# Minibinder designs against a Chryseobacterium methyltransferase FkbM domain-containing protein

Target: MKIDVEGYEAVVILGNKEIILKNRPVIFSEYDRQWISEEGSYTPDDLFNFFNDNKFEIYSRVHNKVIQKSDFPNVFQDNWIIKPINVELN

Starting binder: MLNIFVIKFDPKSKDSFLAIFEYDPEKGRVDVLIKDGKYGFEVVSFSTNDPELIKLFIKLINATSIDEQYYYMNKLYEKVKKLLKERGLLQ

Co-folded model of the target and the binder:
């Protein structure tokens, strides 16, 4: 039985960093702190920091706002819309 | 202008995958790359000019409210799943 089906969002996203950084897509993803931790390839912090450090914002459906680093310890199960922060055209 | 969405389908399904879309309005087509959500390797790449899919993609990009964004994302998900089944790429 596959006990690690949940939490693959981190593996899929962080396993495709190059495509994500190059193309800067909008990403719709479930998020589950417990399942990501149990899958174990990455930490929940690895996932959040990847987006936070690369000019993406994360909208939390459960918290009904764009979450900041100070919010993240209280984010457990959620649905995220992840959007690139607009880069000014110069 | 090319717009690329990365769509993660249901992670609890055996059919979970990462879908990457690139729309070229000059060519009137969407290029699709699907990667296996569990193992991360390429499953399929194809192009489509399906007008319903293109319409949903454009509606999703132009959606301004969170509820509208989820509505069109779900519709896009169902359409992509249908297209994959029609092509024999999904059970």
């Amino acid at each position: 039985m596959k006990i690690d089906v949940e939490g693959y969002e981190a593996v899929v996203i962080l396993g495709n960093k190059e495509i994500i950084l190059k193309n800067r897509p909008v990403i719709f993803s479930e998020y589950d702190r417990q399942w990501i931790s149990e899958e174990g390839s990455y930490t929940p912090d690895d996932l959040f920091n990847f987006f936070n450090d690369n000019k993406f914002e994360i909208y939390s459906r459960v918290h009904n706002k764009v979450i900041q680093k100070s919010d993240f310890p209280n984010v457990f199960q959620d649905n995220w819309i992840i959007k690139p922060i607009n880069v000014e055209l110069n | 202008m090319l717009n690329i969405f990365v769509i993660k389908f249901d992670p609890k399904s055996k059919d979970s995958f990462l879908a990457i879309f690139e729309y070229d309005p000059e060519k009137g087509r969407v290029d699709v790359l699907i990667k296996d959500g569990k193992y991360g390797f390429e499953v399929v790449s194809f192009s489509t000019n399906d007008p319903e899919l293109i319409k949903l993609f454009i509606k999703l990009i132009n959606a301004t409210s969170i509820d509208e964004q989820y509505y069109y994302m779900n519709k896009l998900y169902e359409k992509v799943k249908k297209l994959l089944k029609e092509r024999g790429l999904l059970q």

All structures and outcomes here came from computational prediction, and none from laboratory measurement.

Design 1. L18S replaced a leucine in the second strand of the starting binder, the initial baseline, which had no reliable placement on the target and hence no assignable contacts. The design ranked worse. It also lacked a dependable pose, so contacts could not explain the drop.

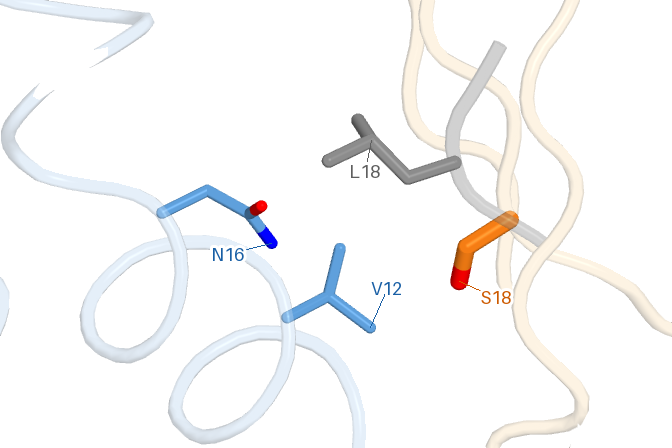
L18S near target Val12 and Asn16, with the old side chain gray, the new one orange and target residues blue. Throughout, dashed lines are the polar contacts of just the one model drawn; only those that persist from model to model count as bonds in the text.

Design 2. P11L+Y70Q changed a loop proline and a tyrosine in the binder's second helix, neither with known contacts. The pair was predicted to impair binding. Placement stayed uncertain, and neither edit could be singled out.

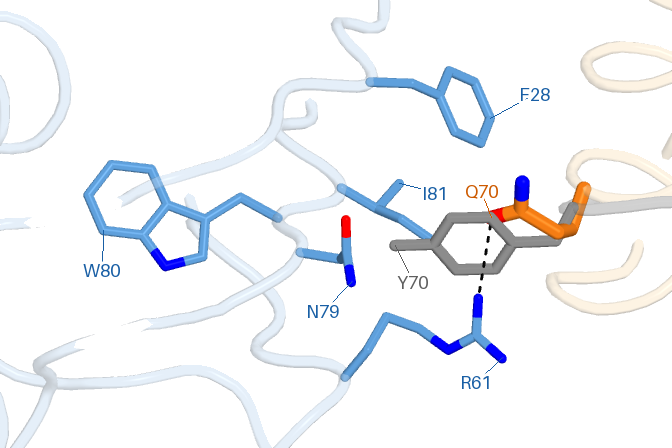
Y70Q near target Phe28, Arg61, Asn79, Trp80 and Ile81.

Design 3. P11Q+K12Y+S13W+M73L rewrote three loop residues and a second-helix methionine, all without defined partners. The ranking was essentially unchanged. Two added aromatic rings did not settle the binder onto the target.

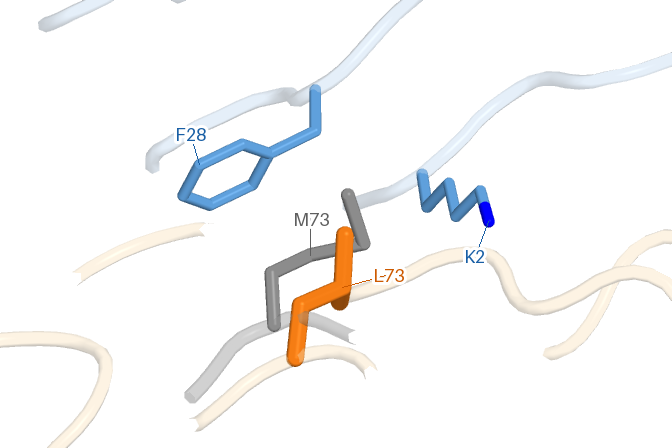
M73L near target Lys2 and Phe28.

Design 4. P11A+K12V put small hydrophobic residues into the same unplaced loop. This design was about level with the baseline, and its position remained unresolved.

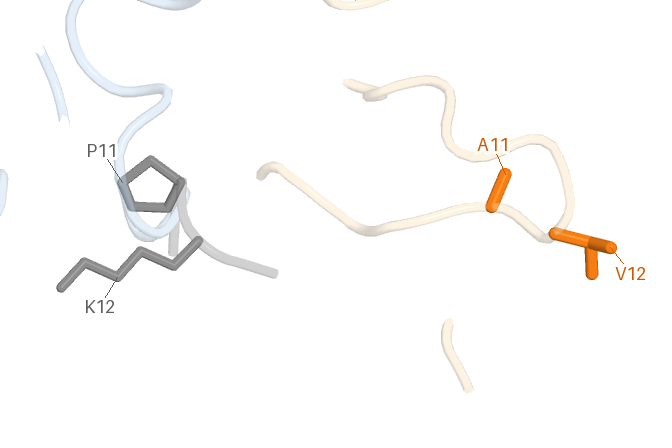
P11A+K12V, with the old binder laid onto the new pose and no target residue near enough to draw.

Design 5. I4V+Q69I shortened a side chain in the binder's first strand and made a polar second-helix position hydrophobic; neither had established contacts. The result was inferior by the score. No credible interface emerged to show why.

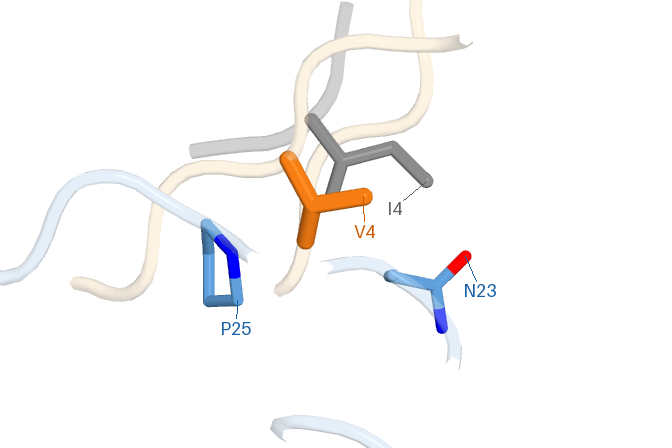
I4V near target Asn23 and Pro25.

Design 6. V6L+K12L+I66A altered the first strand, loop and second helix, again at residues with no known partners. Predicted binding hardly moved, and docking remained uncertain.

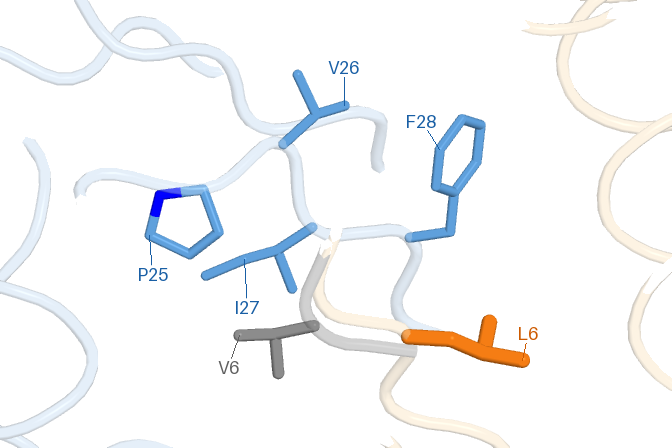
V6L near target Pro25, Val26, Ile27 and Phe28.

Design 7. I4K+F5Y+Q69I made two first-strand residues more polar and repeated the helix isoleucine, with no prior contacts to go on. The combination ranked worse and gave no trustworthy pose. It shared Q69I with design 5, which cast suspicion on that edit without isolating it.

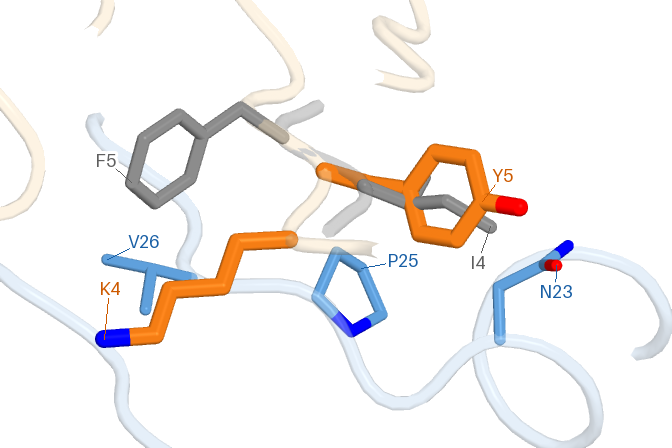
I4K+F5Y near target Asn23, Pro25 and Val26.

Design 8. M73F exchanged the flexible helix methionine, which had no assigned partner, for a rigid ring. The design ranked about the same. Binder Phe73 lay against target Phe28, but this aromatic contact brought no clear gain, and the starting binder remained the baseline.

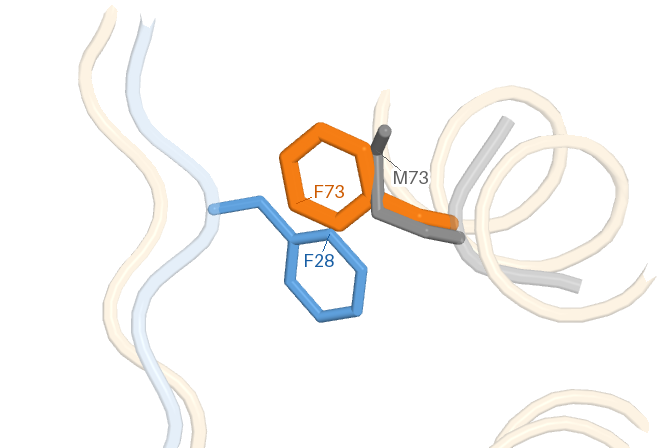
M73F beside target Phe28.

Design 9. I4K alone replaced the first-strand isoleucine, whose contacts were undefined. It was predicted to improve binding and became the baseline. The binder now had a defined pose: its Lys4 hydrogen-bonded to target Asn23, packed against Asn23 and Pro25, and paired its backbone with Val26. Lysine's long stem and polar tip probably suited this partly polar site and helped align the strand. The other edits in design 7 had evidently masked the benefit.

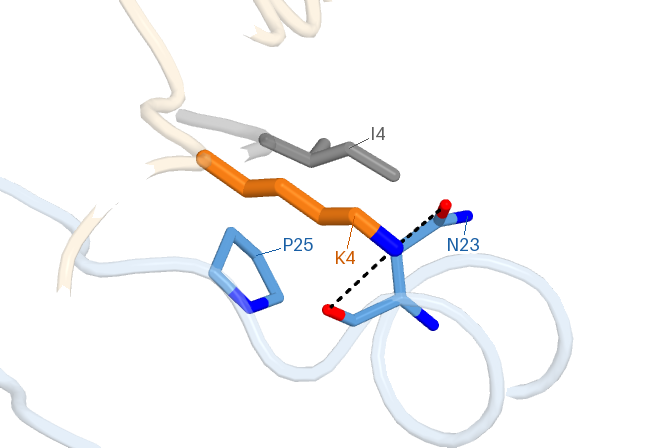
I4K beside target Asn23 and Pro25.

Design 10. F5W enlarged a binder ring that rested on target Val26 and Phe28. The ranking barely changed, so the edit was not kept. Tryptophan held both contacts, but the pose shifted: binder Lys35 gained a hydrogen bond to target Asn16 while leaving Ile19, and binder Lys4 left target Pro25. These changes may have cancelled out.

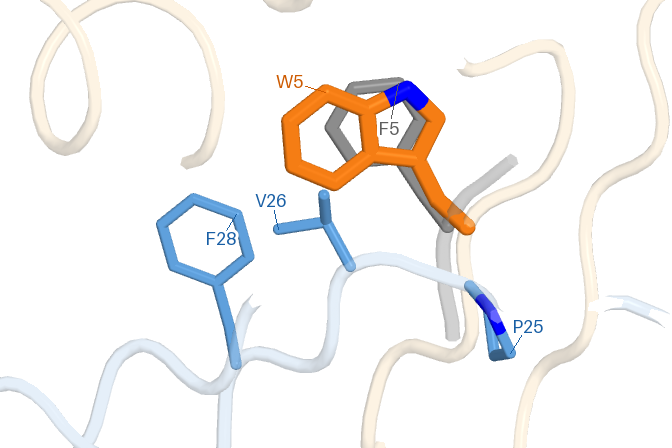
F5W beside target Pro25, Val26 and Phe28.

Design 11. L2Y+Y70K replaced binder Leu2, which touched target Val26 and Pro84, and binder Tyr70, which touched target Phe28, Arg61, Asn79 and Ile81 and hydrogen-bonded to the Asn79 backbone. The pair was inferior by the score. The defined pose disappeared. Trading a well-packed ring for a positive charge near target Arg61 was a plausible cause, although L2Y could have contributed.

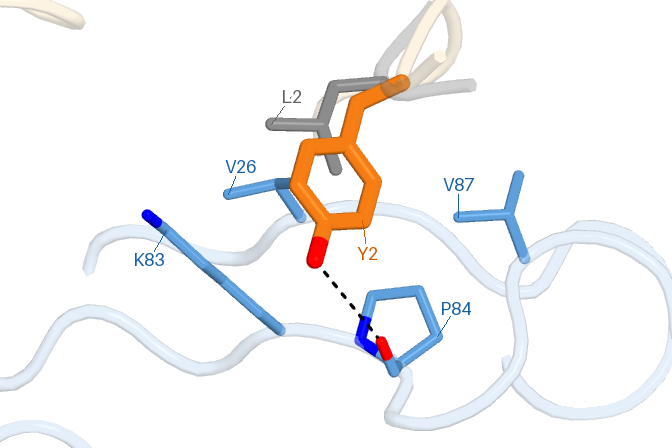
L2Y near target Val26, Lys83, Pro84 and Val87.

Design 12. L33W enlarged a third-strand leucine that contacted target Ile19. Predicted binding stayed about level, and the baseline stood. The tryptophan found no consistent partner, suggesting that the leucine's contact contributed little.

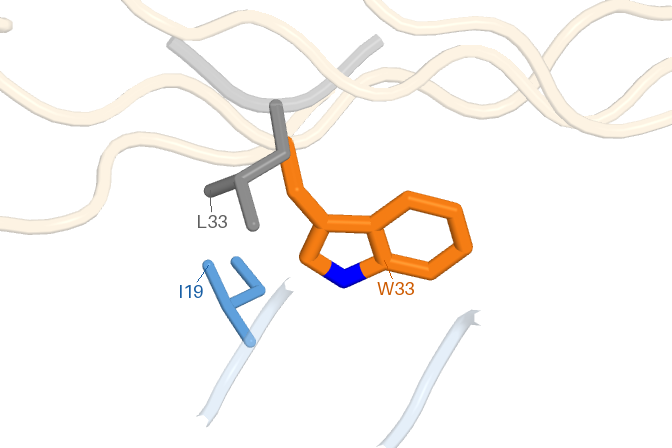
L33W near target Ile19.

Design 13. V6A+D10K+S13K+Y70F edited binder Val6, which touched target Pro25 and Ile27 and paired with the Val26 backbone, along with two loop residues lacking stable contacts and the well-packed Tyr70. The design ranked better, and all four edits entered the baseline. Binder Ala6 lost only target Ile27, and binder Phe70 kept all four packing partners, so the tyrosine's hydrogen bond appeared dispensable. Binder Lys10 reached target Tyr8, Lys13 had no regular partner, and binder Leu18 gained target Ile20. Credit could not be divided among the edits.

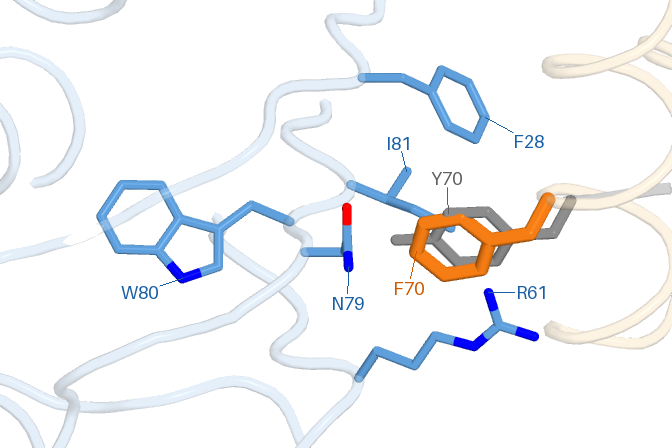
Y70F beside target Phe28, Arg61, Asn79, Trp80 and Ile81.

Design 14. F5Y+F9M changed the binder ring lying on target Val26 and Phe28 and a first-strand phenylalanine with no persistent contact. This pair was superior by the score and was carried forward. Binder Tyr5 kept the same partners, and Met9 made no lasting contact. Binder Lys10 gained target Asp4 while binder Lys8 lost target Glu9, small changes that did not clearly explain the gain.

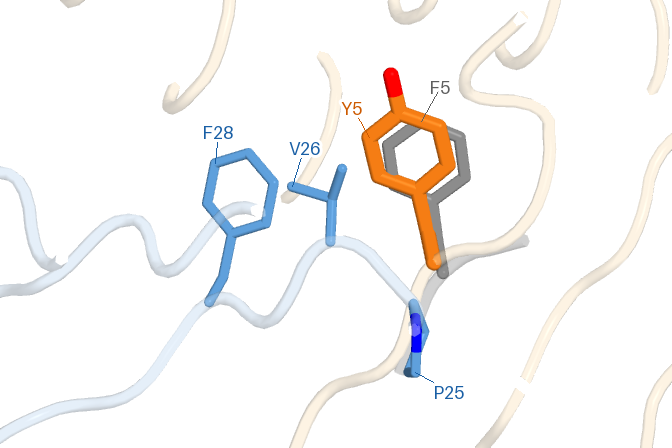
F5Y beside target Pro25, Val26 and Phe28.

Design 15. Y5F+G37I+L60V altered binder Tyr5, on target Val26 and Phe28; loop Gly37, which grazed target Val11, Val12, Gly15 and Asn16; and first-helix Leu60, on target Phe28. The design ranked far worse. Binder Phe5 and Val60 kept their partners and Ile37 met target Val12, but two hydrogen bonds vanished: binder Lys4 to target Asn23, and binder Ala6 to the target Phe28 backbone. A branched side chain in place of glycine may have crowded the target helix and strained the strand pairing, though no edit was isolated.

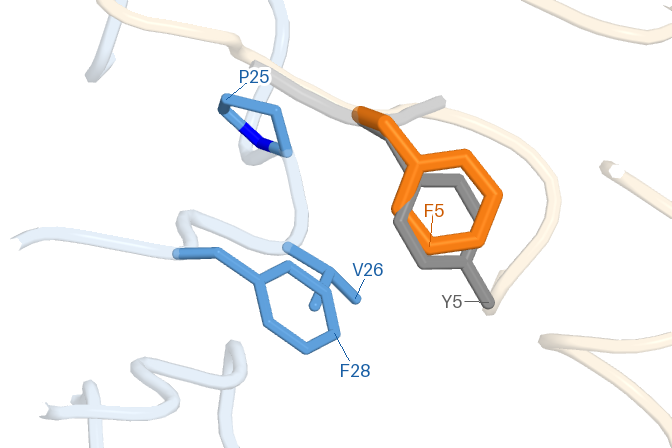
Y5F beside target Pro25, Val26 and Phe28.

Design 16. K4I+K8R+S16T+L18V replaced the binder's Lys4, anchored at target Asn23, Pro25 and Val26; its Lys8, on target Val12; its Ser16, brushing target Tyr8 and Val12; and its Leu18, on target Val12, Asn16 and Ile20. Together they were predicted to impair binding severely. The pose shifted, with binder Ile4 and Arg8 pairing their backbones with target Met1 and Lys2. Binder Thr16 met target Val5 and Tyr8, while binder Val18 kept only target Val12. Given design 9, removing the lysine anchor probably contributed to the slip.

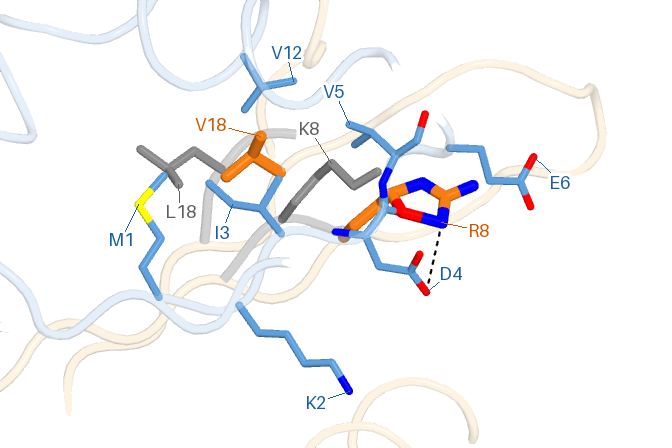
K8R+L18V near target Met1, Lys2, Asp4, Val5 and Val12.

Design 17. K8E+K10R+F17H changed binder Lys8, on target Val12; binder Lys10, which touched target Asp4 and hydrogen-bonded to its backbone; and binder Phe17, which only skimmed target Val12. Predicted binding improved, making this the baseline. Binder Glu8 packed against target Glu9, Val12 and Ser29 and hydrogen-bonded to Ser29. Binder Arg10 formed a salt bridge with target Glu9, while His17 stayed marginal. The binder's Gly37 backbone also bonded to target Asn16. Better polar pairing was the likely benefit, though the edits were not separated.

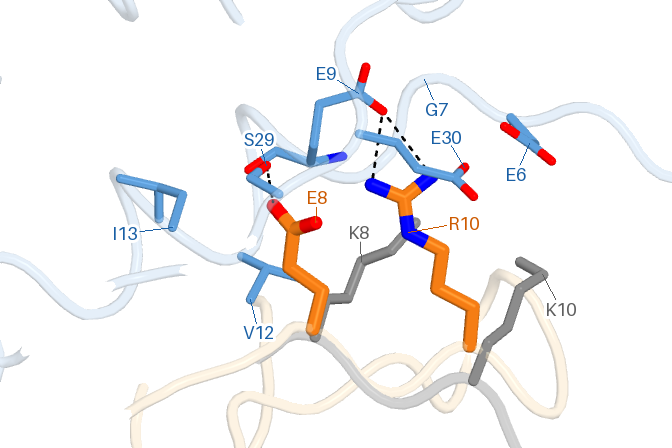
K8E+K10R near target Glu9, Val12, Ser29 and Glu30.

Design 18. K14G+I20H+M73F replaced binder Lys14, at the fringe of target Tyr8; binder Ile20, on target Ile19; and binder Met73, on target Phe28. The design was greatly inferior by the score. No reliable pose survived. Changing two hydrophobic contacts while loosening a loop may have disrupted the fit.

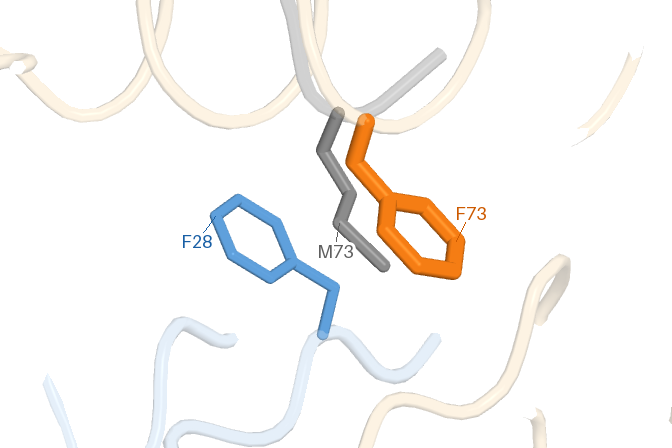
M73F near target Phe28, with the variant laid onto the earlier design's pose.

Design 19. M73F alone replaced the methionine packed against target Phe28. It ranked far worse. The new ring still touched that residue, but binder Ala6 lost its backbone bond to it, binder Ile7 lost its packing there, and binder Glu8 lost packing with target Ser29. The rigid ring probably displaced the neighbouring strand. That would fit its neutral result in design 8, where the baseline had no settled pairing to lose.

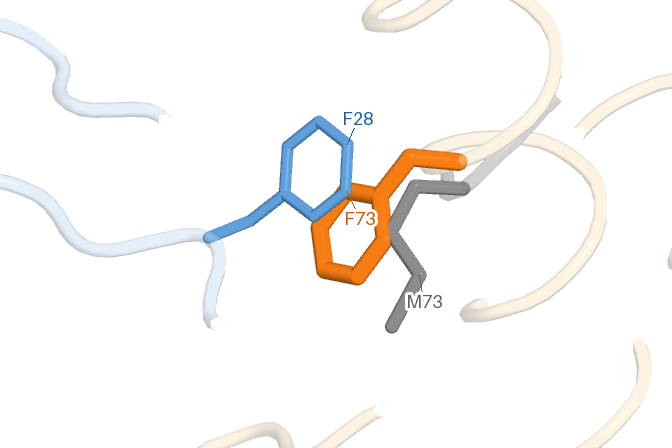
M73F against target Phe28.

The best overall was design 17, which ranked far better than the start and had a confidently predicted interface. It carried I4K+F5Y+V6A+K8E+F9M+D10R+S13K+F17H+Y70F.

Final binder: MLNKYAIEMRPKKKDSHLAIFEYDPEKGRVDVLIKDGKYGFEVVSFSTNDPELIKLFIKLINATSIDEQFYYMNKLYEKVKKLLKERGLLQ

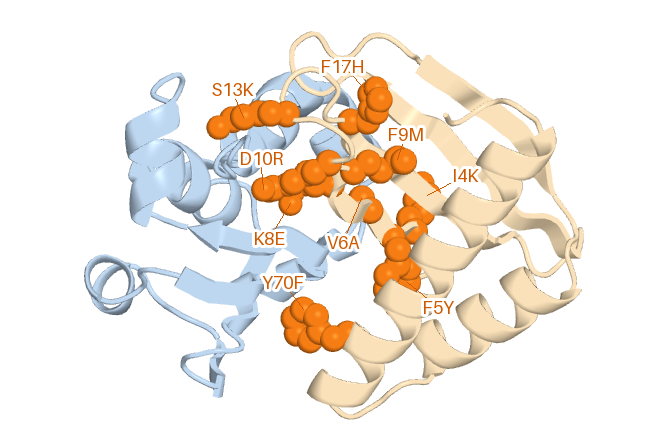
The final complex, with the target pale blue, the binder pale orange and side chains that differ from the start as orange spheres.

The predictions favored a binder strand paired with the target backbone at Val26 and Phe28, through binder positions 4 and 6. Lysine at binder position 4, reaching target Asn23, was the only edit that helped on its own. An aromatic ring at binder position 5 covered target Val26 and Phe28, and alanine sufficed at 6. Further along, binder Glu8 and Arg10 supplied polar partners for target Ser29 and Glu9.

On one side of this strand, the favored design placed binder Leu18 against target Val12, Asn16 and Ile20, and kept Gly37 close to the same helix. On the other, it set an aromatic ring at binder position 70 among target Phe28, Arg61, Asn79 and Ile81, beside flexible Met73. Binder Asp67 formed a salt bridge with target Arg61, and binder Gln69 hydrogen-bonded to target Lys83.

The clearest edit to avoid in this pose was phenylalanine at binder position 73. With less certainty, because they came in combinations, the predictions also disfavored branched hydrophobic residues at binder positions 4, 37 and 69, and glutamine or lysine at 70. Tryptophan at 5 or 33 offered no predicted gain, and preserving the strand pairing appeared to matter more than adding bulk.